# Side-chain substitutions in a minibinder against a NUDIX hydrolase

The target was a NUDIX hydrolase.

Target sequence: MLARGPWEPGDVRATWRDEHFDAPADKSEAADAAIKALKDRGSPSHDGVAARLVTFEQDDGRLHVELQPLRWALRLVEGDASESVAALCVTRDAEGRWLAGRRAPWLSSWAGRWALGAGGAVDPFENPIDTLARELREEWSVEPERLRGEALVRLPHRMIMFVGQAWLAPGAEVVPDDEHDAYAWWPADIADWPGEADDVLRHMASLLA

Starting binder sequence: NKEDYLYEMMDEIFDEFIKIKLNPSGDKDKKAQEKIFKRFQKLLDEVEEDDDDDDYEFVAIFSYAFLLAFL

Here is the predicted structure of the unmutated complex.
Amino acid sequence: MLARGPWEPGDVRATWRDEHFDAPADKSEAADAAIKALKDRGSPSHDGVAARLVTFEQDDGRLHVELQPLRWALRLVEGDASESVAALCVTRDAEGRWLAGRRAPWLSSWAGRWALGAGGAVDPFENPIDTLARELREEWSVEPERLRGEALVRLPHRMIMFVGQAWLAPGAEVVPDDEHDAYAWWPADIADWPGEADDVLRHMASLLA
Amino acid sequence: NKEDYLYEMMDEIFDEFIKIKLNPSGDKDKKAQEKIFKRFQKLLDEVEEDDDDDDYEFVAIFSYAFLLAFL
């Protein structure tokens, strides 16, 4: 755990370095090999720019992150994603139900597994709180009525995750992207969730509820 | 210590998943992913038995979320 919220959107500040992260030559070569492997198998690949966490500071209910552009493909380097930043937006409706999406069967990883909400890499020069809204819009065709930052977490392999929640307006309807083949609104009470909900998702919701 | 054990186990799981993603073997990939899921489930059960440390639970849960959605 690097920092624990809650944070309102105005209490999450991001500043950016202009200089791209200069990875060691062996890490850059590993990233090149990983991208080549994905391309050779015809898998989706992203050889673009994402965010690196340089430093953070928490001050009485406010979070400041200093971010830097870095190559997205470094997250594919074994043991060293170089503090690459992703954001997870756990999404609720106005009644506190949980948006669950089932991964489409054609996906190369975790096909048919359920996930909560939306998420993705933080874009260059983006505030992680804005990443929550952008990923929700891209994956579910909806705007949040309310956002809250919940945690900044260091994961294995030097990955960083900014975790937040979104609440939709009453009567809001979602439209899943092509990477989801089903969706559901799981009950606000986690005890009433269907059997297809993994125990990990139940624990995730319990930590955020 | 428990912290070093948890991070070592999660690092191994991340390494295995990256190898599967970069070196696909068709139907074997589904079985390998299921083994990874079972290892995460077992690891989470071990973290739950320690009822006074939310930080390790956050790391385990959001490591799973990252593997599920972001690789």
């Amino acid at each position: 755990m690097l920092a624990r919220g809650p944070w309102e959107p105005g209490d999450v500040r991001a500043t950016w370095r202009d200089e791209h992260f200069d990875a060691p030559a062996d890490k850059s070569e590993a990233a090149d090999a990983a991208i080549k492997a994905l391309k050779d198998r015809g898998s989706p690949s992203h050889d673009g720019v994402a965010a690196r966490l340089v430093t953070f500071e928490q001050d009485d209910g406010r979070l400041h992150v200093e971010l830097q552009p870095l190559r997205w493909a470094l997250r594919l380097v074994e043991g060293d994603a170089s503090e690459s930043v992703a954001a997870l937006c756990v999404t609720r409706d106005a009644e506190g139900r949980w948006l669950a999406g089932r991964r489409a069967p054609w996906l190369s990883s975790w096909a048919g597994r359920w996930a909560l909400g939306a998420g993705g890499a933080v874009d260059p020069f983006e505030n992680p709180i804005d990443t929550l809204a952008r990923e929700l819009r891209e994956e579910w065709s909806v705007e949040p009525e309310r956002l809250r930052g919940e945690a900044l977490v260091r994961l294995p392999h030097r990955m960083i995750m900014f975790v937040g929640q979104a609440w939709l307006a009453p009567g809001a309807e979602v439209v899943p992207d092509d990477e989801h083949d089903a969706y559901a609104w799981w009950p606000a009470d986690i005890a009433d969730w269907p059997g297809e909900a993994d125990d990990v998702l139940r624990h995730m919701a319990s930590l955020l509820a | 210590n428990k912290e070093d054990y948890l991070y070592e186990m999660m690092d191994e799981i991340f390494d295995e998943f990256i190898k599967i993603k970069l070196n696909p073997s068709g139907d074997k990939d589904k079985k390998a992913q299921e083994k990874i899921f079972k290892r995460f489930q077992k690891l989470l059960d071990e973290v739950e038995e320690d009822d006074d440390d939310d930080d390790y639970e956050f790391v385990a849960i959001f490591s799973y979320a990252f593997l599920l959605a972001f690789l």

All structures and outcomes here were computed, and none was measured experimentally.

## 1. L44V+E48R+F62Q

In the starting design, the first baseline, binder Leu44 lay against target Val200 and His203, and binder Glu48 hydrogen-bonded to His203. Binder Phe62 sat among the target's Leu88, Met161, Val163, Met204 and Leu208.

The variant was expected to be a much weaker binder. It could not be placed reliably on the target, so its contacts were unknown. A polar glutamine in such hydrophobic surroundings was a plausible cause, although the other substitutions may have contributed.

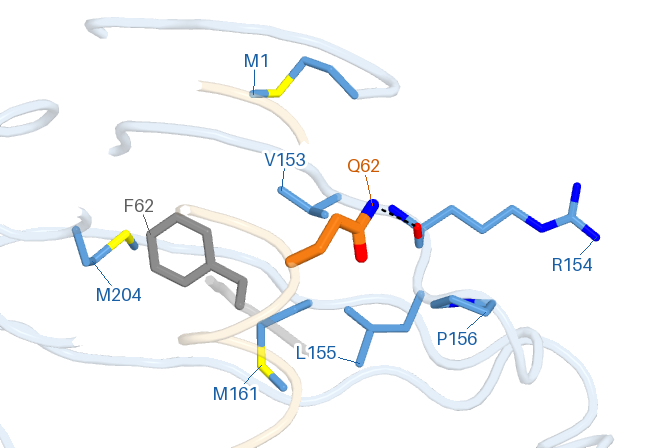
F62Q near target Leu155, Met161 and Met204, with the old side chain gray, the new one orange and target residues blue. Dashes in these pictures mark polar contacts in a single prediction; some don't hold up in repeat predictions, and the text doesn't count them.

## 2. K19Y+L22F+Q41R

Binder Lys19 formed a salt bridge with target Glu78, and binder Leu22 rested on target Ala34 and Leu38. Binder Gln41 only grazed target Asp199 and Val200.

A weaker binder was expected. Phe22 additionally reached target Ala37 and Leu76, but Tyr19 found no lasting partner and Arg41 of the binder remained peripheral. Losing the salt bridge may have outweighed the extra packing.

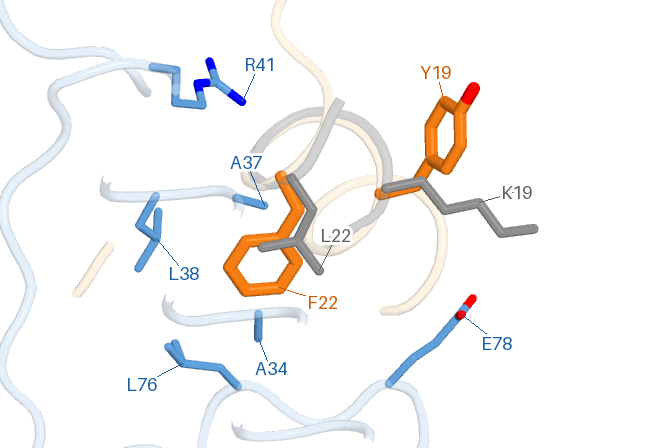
L22F and K19Y with target Ala34, Leu38, Leu76 and Glu78.

## 3. D54E+F58W+L71F

Binder Asp54 had no consistent partner, while binder Phe58 touched target Met1, Arg4 and Leu207. The binder's terminal Leu71 brushed target Arg75 and Leu76.

This variant was expected to be a stronger binder and became the baseline. The longer Glu54 reached target Arg4 to form a salt bridge. Trp58 kept the phenylalanine's contacts and added target Ala151 and Leu208, and Phe71 made backbone hydrogen bonds to target Arg103 and Ser109. Better charge pairing and fuller hydrophobic coverage could both have helped.

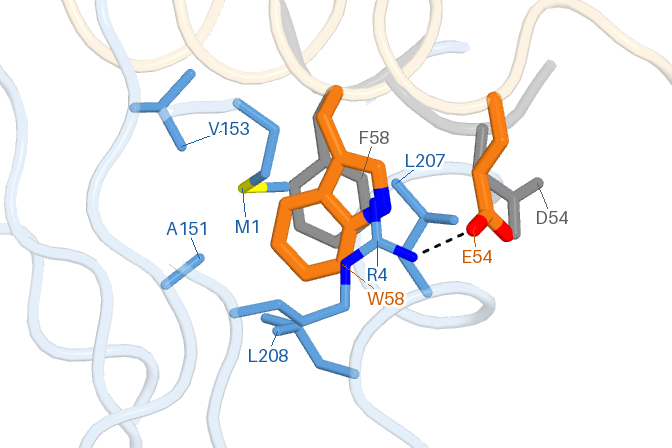
F58W and D54E with target Met1, Arg4, Ala151, Leu207 and Leu208.

## 4. F37W+E54Y+V59I+F71N

Binder Phe37 lay against target Trp110, Arg113 and Asp198, and binder Val59 skimmed target Val153 through Pro156. Binder Glu54 and Phe71 held their new bonds to target Arg4, Arg103 and Ser109.

The result was expected to be a weaker binder. Trp37 gained no partners, and Ile59 settled against Pro156. Tyr54 lost the salt bridge and Asn71 the backbone hydrogen bonds, which probably accounted for some of the decline.

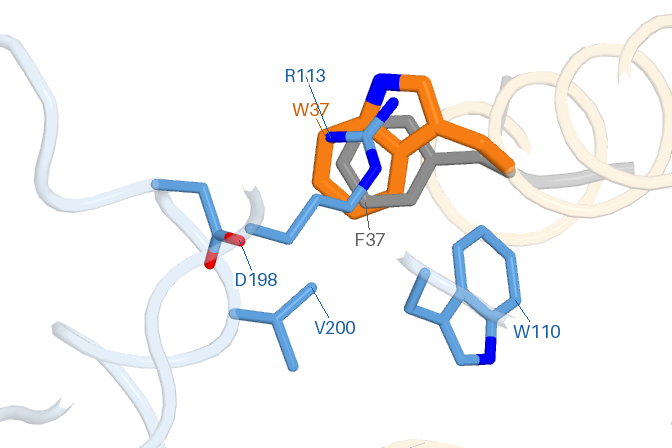
F37W with target Trp110, Arg113, Asp198 and Val200.

## 5. K21Y

Binder Lys21, in the first helix, lay along target Leu38 and Leu76 and made a backbone hydrogen bond to target Arg41.

The substitution was expected to give a stronger binder and was carried forward. Tyr21 touched the same leucines, while the Arg41 bond appeared at binder Leu22 instead. An aromatic ring probably covered this nonpolar patch better than a flexible, charged lysine.

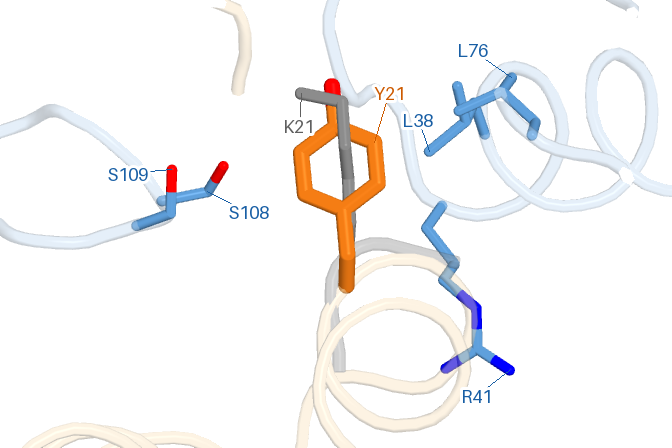
K21Y with target Leu38, Arg41 and Leu76.

## 6. D11E+F14M+F17M+L44E

Binder Asp11 hydrogen-bonded to target His157, and binder Phe14 touched Pro156 and His157. Binder Phe17 rested on target Ser109 and Trp110, and binder Leu44 on Val200 and His203.

Together these were expected to make a stronger binder, which became the baseline. Glu44 kept the leucine's contacts and hydrogen-bonded to target His203, despite approaching the similarly charged Asp199. Binder Glu57 also bonded to His203, while binder Glu48 let go. Met14 retained its partners, Met17 kept only Trp110, and Glu11 lost its hydrogen bonds. The rearrangement around His203 may have helped, but no substitution was tested alone.

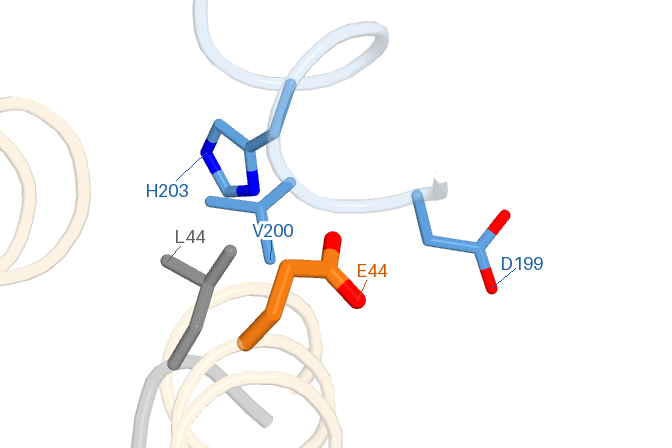
L44E with target Asp199, Val200 and His203.

## 7. E11R+E57R+F62M+F70Y

Binder Glu11 was marginal, whereas binder Glu57 bonded to target His203 and touched Leu207. Binder Phe62 occupied its hydrophobic pocket, and binder Phe70 lay against target Arg75, Ala86, Gly119 and Gly120.

Here a far weaker binder was expected. Arg11 met target Pro156, and Tyr70 hydrogen-bonded to Arg75 and the Gly120 backbone. However, Arg57 lost His203, and Met62 kept only target Val163 and Met204. The new hydrogen bonds apparently could not offset those losses.

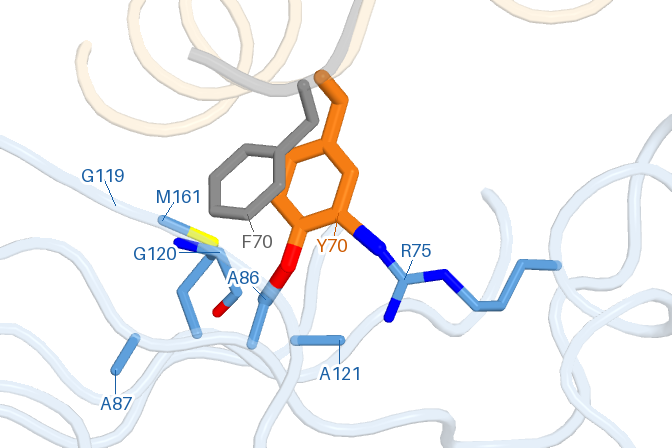
F70Y with target Arg75, Ala86, Gly119 and Gly120.

## 8. I18H+Y21W+F37D+W58V

Binder Ile18 touched target Leu76 and His157, binder Tyr21 covered Leu38 and Leu76, and binder Phe37 met Arg113 and Asp198. Binder Trp58 spanned target Met1, Arg4, Ala151, Leu207 and Leu208.

The combination was expected to be a much weaker binder, and it sat differently on the target. His18 bonded to the Leu76 backbone, Asp37 formed a salt bridge with Arg113, and Trp21 kept the tyrosine's partners. The small Val58 reached only target Met1 and Val153, so lost hydrophobic bulk was a likely contributor.

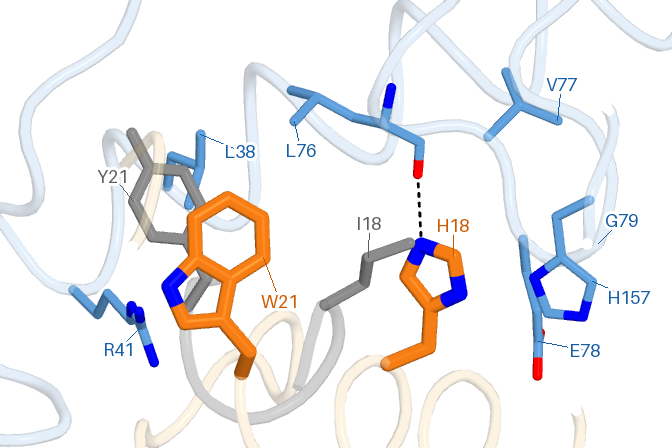
Y21W and I18H with target Leu38, Arg41, Leu76, Glu78 and His157.

## 9. V59I

Binder Val59, in the third helix, rested against target Pro156.

Expected binding was essentially unchanged, and the baseline kept valine. Ile59 touched the same proline, so its extra carbon seemed to add little. This suggested that the decline in variant 4 came from the other substitutions.

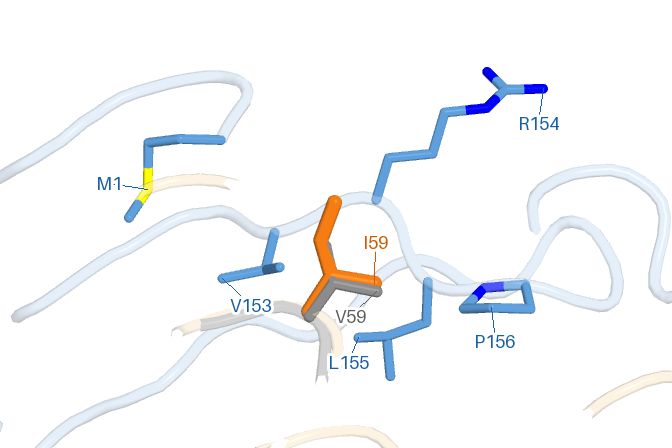
V59I beside target Val153, Arg154, Leu155 and Pro156.

## 10. P24G+E44L+E57L

Binder Pro24, in a loop, touched target Arg41 and Ser108. Binder Glu44 and Glu57 both hydrogen-bonded to target His203.

This design was expected to be a weaker binder. Gly24 traded the proline's packing for a backbone hydrogen bond to Arg41. Leu44 touched target Val200 and His203, and Leu57 touched Leu207, but neither side chain could hydrogen-bond. Binder Glu48 resumed its bond to His203, perhaps an incomplete replacement, and glycine may also have loosened the loop.

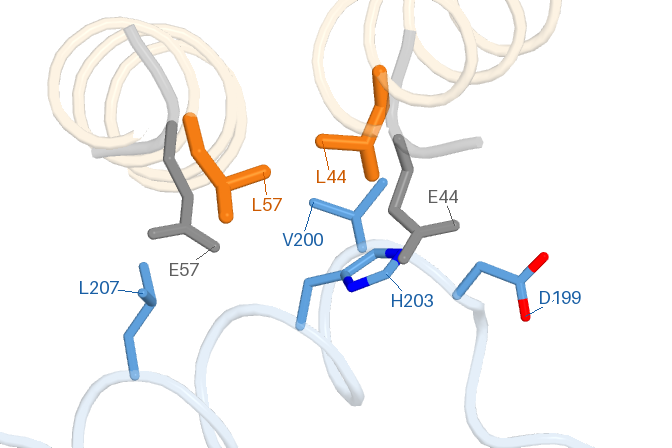
E44L and E57L with target Asp199, Val200, His203 and Leu207.

## 11. Y64H+F66R+F70W+F71Q

Binder Tyr64 hydrogen-bonded to target Asp198 and touched Val200 and Leu201, while binder Phe66 lay against Leu155, Met159 and Met161. Binder Phe70 sat by target Gly119 and Gly120, and Phe71 bonded to target Arg103.

Replacing these aromatics was expected to produce a far weaker binder. His64 kept only Val200, Trp70 moved to target Leu76, and Gln71 lost the backbone bond. Arg66 bonded to the target's Pro156 backbone but left Met161 and put a charge on a nonpolar surface. The damage was probably shared.

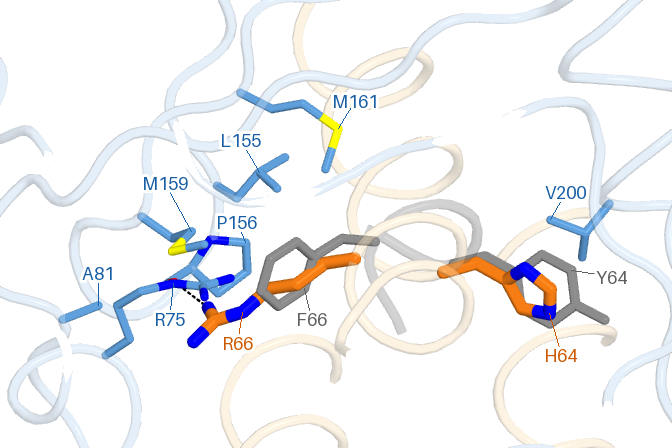
F66R and Y64H with target Leu155, Pro156, Met159, Met161 and Val200.

## 12. Q41M

Binder Gln41, in the second helix, made only glancing contact with target Val200.

The variant was expected to bind about as well as the baseline and was not retained. Met41 lay against target Asp198 and Val200, but extra contact at this seemingly peripheral position brought no evident benefit.

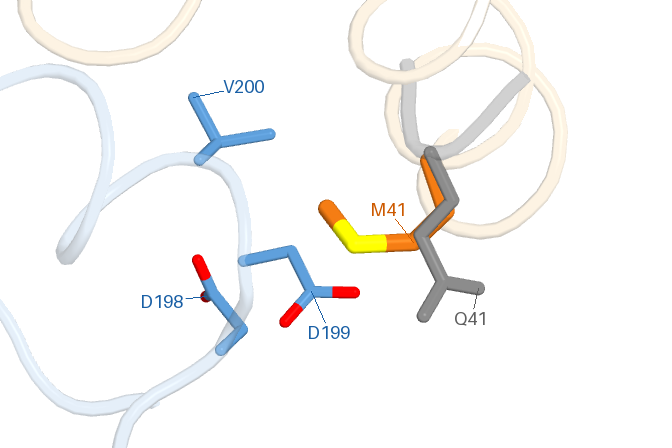
Q41M with target Asp198, Asp199 and Val200.

## 13. E48L+F66L+F70I

Binder Glu48 now only brushed target His203. Binder Phe66 covered target Leu155, Met159 and Met161, and binder Phe70 met Arg75, Ala86, Gly119 and Gly120.

The expectation was a weaker binder. Leu48 rested on His203, while binder Glu57 lost its hydrogen bond there. Leu66 kept its partners, but Ile70 made only faint contacts. A branched side chain probably could not lie against the target's glycines as a flat ring did.

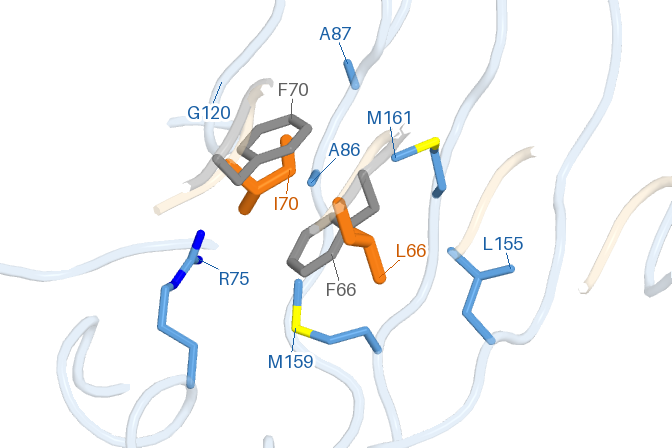
F66L and F70I with target Arg75, Ala86, Gly120, Leu155, Met159 and Met161.

## 14. N23V+E44T+F62W+L67A

Binder Asn23 grazed target Ala37, binder Glu44 bonded to His203, and binder Leu67 touched Trp110. Binder Phe62 sat among target Leu88, Met161, Val163, Met204 and Leu208.

A much weaker binder was expected from these changes. Val23 made a backbone hydrogen bond to target Arg41, and Ala67 still touched Trp110. Thr44 lost the bond to His203, and Trp62 lost Met161 despite its size. With variants 1 and 7, this suggested a pocket shaped for phenylalanine, though position 62 never changed alone.

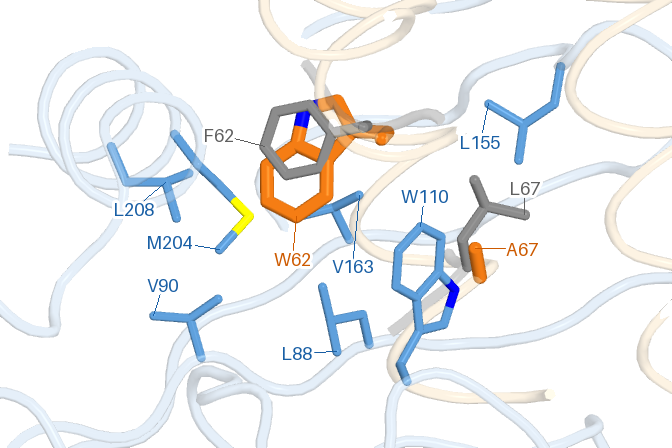
F62W and L67A with target Leu88, Trp110, Val163, Met204 and Leu208.

## 15. L22W+W58Q+A69W

Binder Leu22 touched target Ala34 and Leu38, and binder Trp58 covered the patch that included Ala151, Leu207 and Leu208. Binder Ala69 lay just within reach of target Leu88 and Gly119.

The variant was expected to be a far weaker binder, with an altered position on the target. Trp22 exchanged Leu38 for target Ala33, Trp69 merely skimmed target Ser109 and Trp110, and Gln58 lost nearly all contact. As in variant 8, removing Trp58 accompanied a displacement, although the added tryptophans could also have crowded the interface.

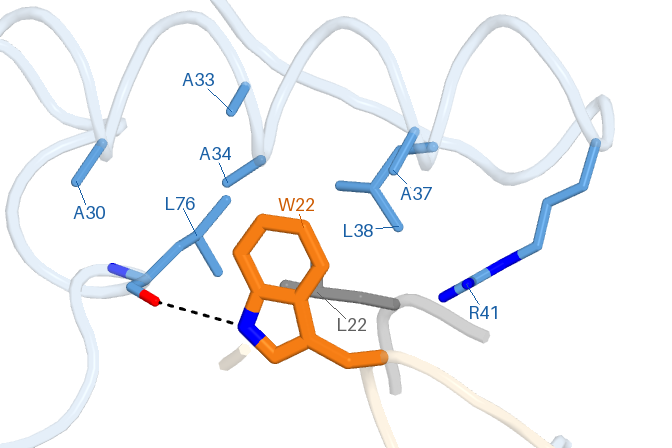
L22W with target Ala33, Ala34, Leu38 and Arg41.

## 16. F66Y

Binder Phe66 lay against the target's Leu155, Met159 and Met161.

No appreciable change in binding was expected, and phenylalanine stayed in the baseline. Tyr66 kept those partners and also reached target Ala86. The site apparently had room for a hydroxyl group but gained little from it.

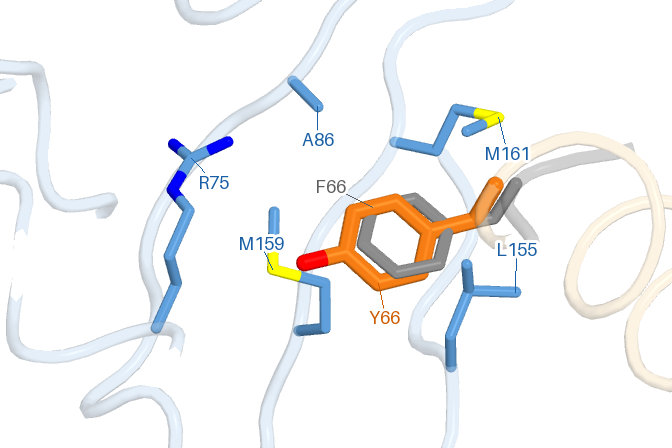
F66Y with target Ala86, Leu155, Met159 and Met161.

## 17. I18V+Q33G+E57D

Binder Ile18 touched target Leu76 and His157, and binder Gln33 hydrogen-bonded to the backbone of target Ser108 and Trp110. Binder Glu57 bonded to target His203 and touched Leu207.

These shorter residues were expected to make a much weaker binder. Val18 lost His157, Gly33 lost the hydrogen bonds, and Asp57 touched His203 without bonding to it. Reach seemed to matter even where chemistry was conserved, and glycine may also have destabilized the second helix.

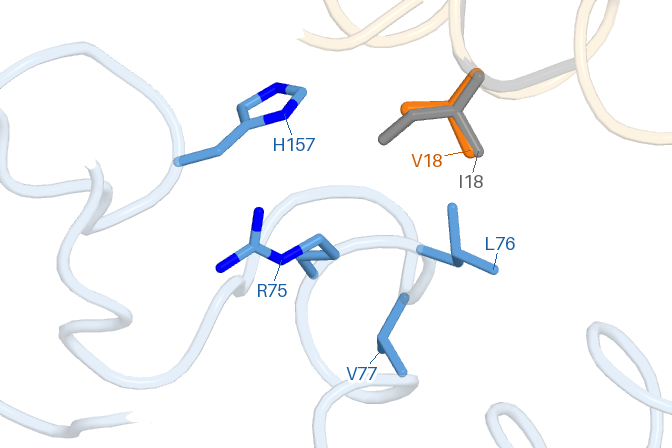
I18V with target Arg75, Leu76, Val77 and His157.

## The final design

Variant 6 was the best design and was expected to be a much stronger binder than the starting one, with a confidently modelled interface. It carried D11E+F14M+F17M+K21Y+L44E+D54E+F58W+L71F.

Final binder sequence: NKEDYLYEMMEEIMDEMIKIYLNPSGDKDKKAQEKIFKRFQKLEDEVEEDDDDEDYEWVAIFSYAFLLAFF

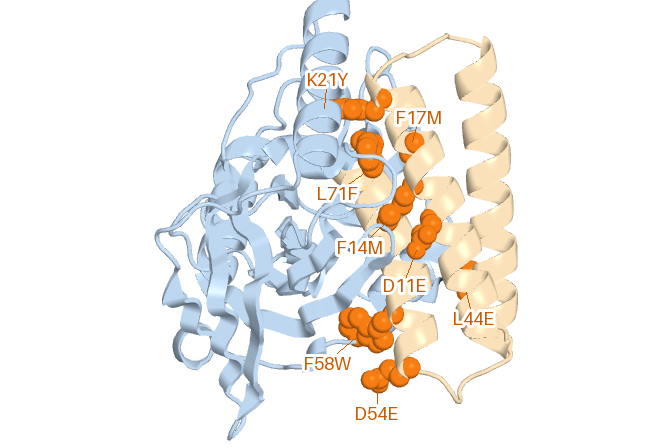
The final complex, with the target pale blue, the binder pale orange and side chains that differ from the start as orange spheres.

## What the predictions favored

The predictions favored aromatic side chains along the binder's third helix. Trp58 covered the patch at target Ala151, Leu207 and Leu208, Phe62 filled the pocket between target Leu88 and Met204, and Phe70 lay against target Gly119 and Gly120. Binder position 66 accepted phenylalanine or tyrosine against target Leu155, Met159 and Met161. In the first helix, tyrosine was preferred to lysine at position 21, over target Leu38 and Leu76. That was the only gain traced to a single substitution, so the other preferences were less certain.

Favored polar residues were long enough to reach a specific partner: binder Glu44 and Glu57 for target His203, Gln33 for the backbone of target Ser108 and Trp110, Tyr64 for target Asp198, and Lys19 for target Glu78.

The predictions argued against small or polar residues at binder position 58, replacing Phe62 or Phe70, putting a charge at position 66, and shortening Gln33 or Glu57. Isoleucine at position 59 and methionine at position 41 offered no predicted gain, and new hydrogen bonds did not rescue variants that gave up hydrophobic packing in the third helix.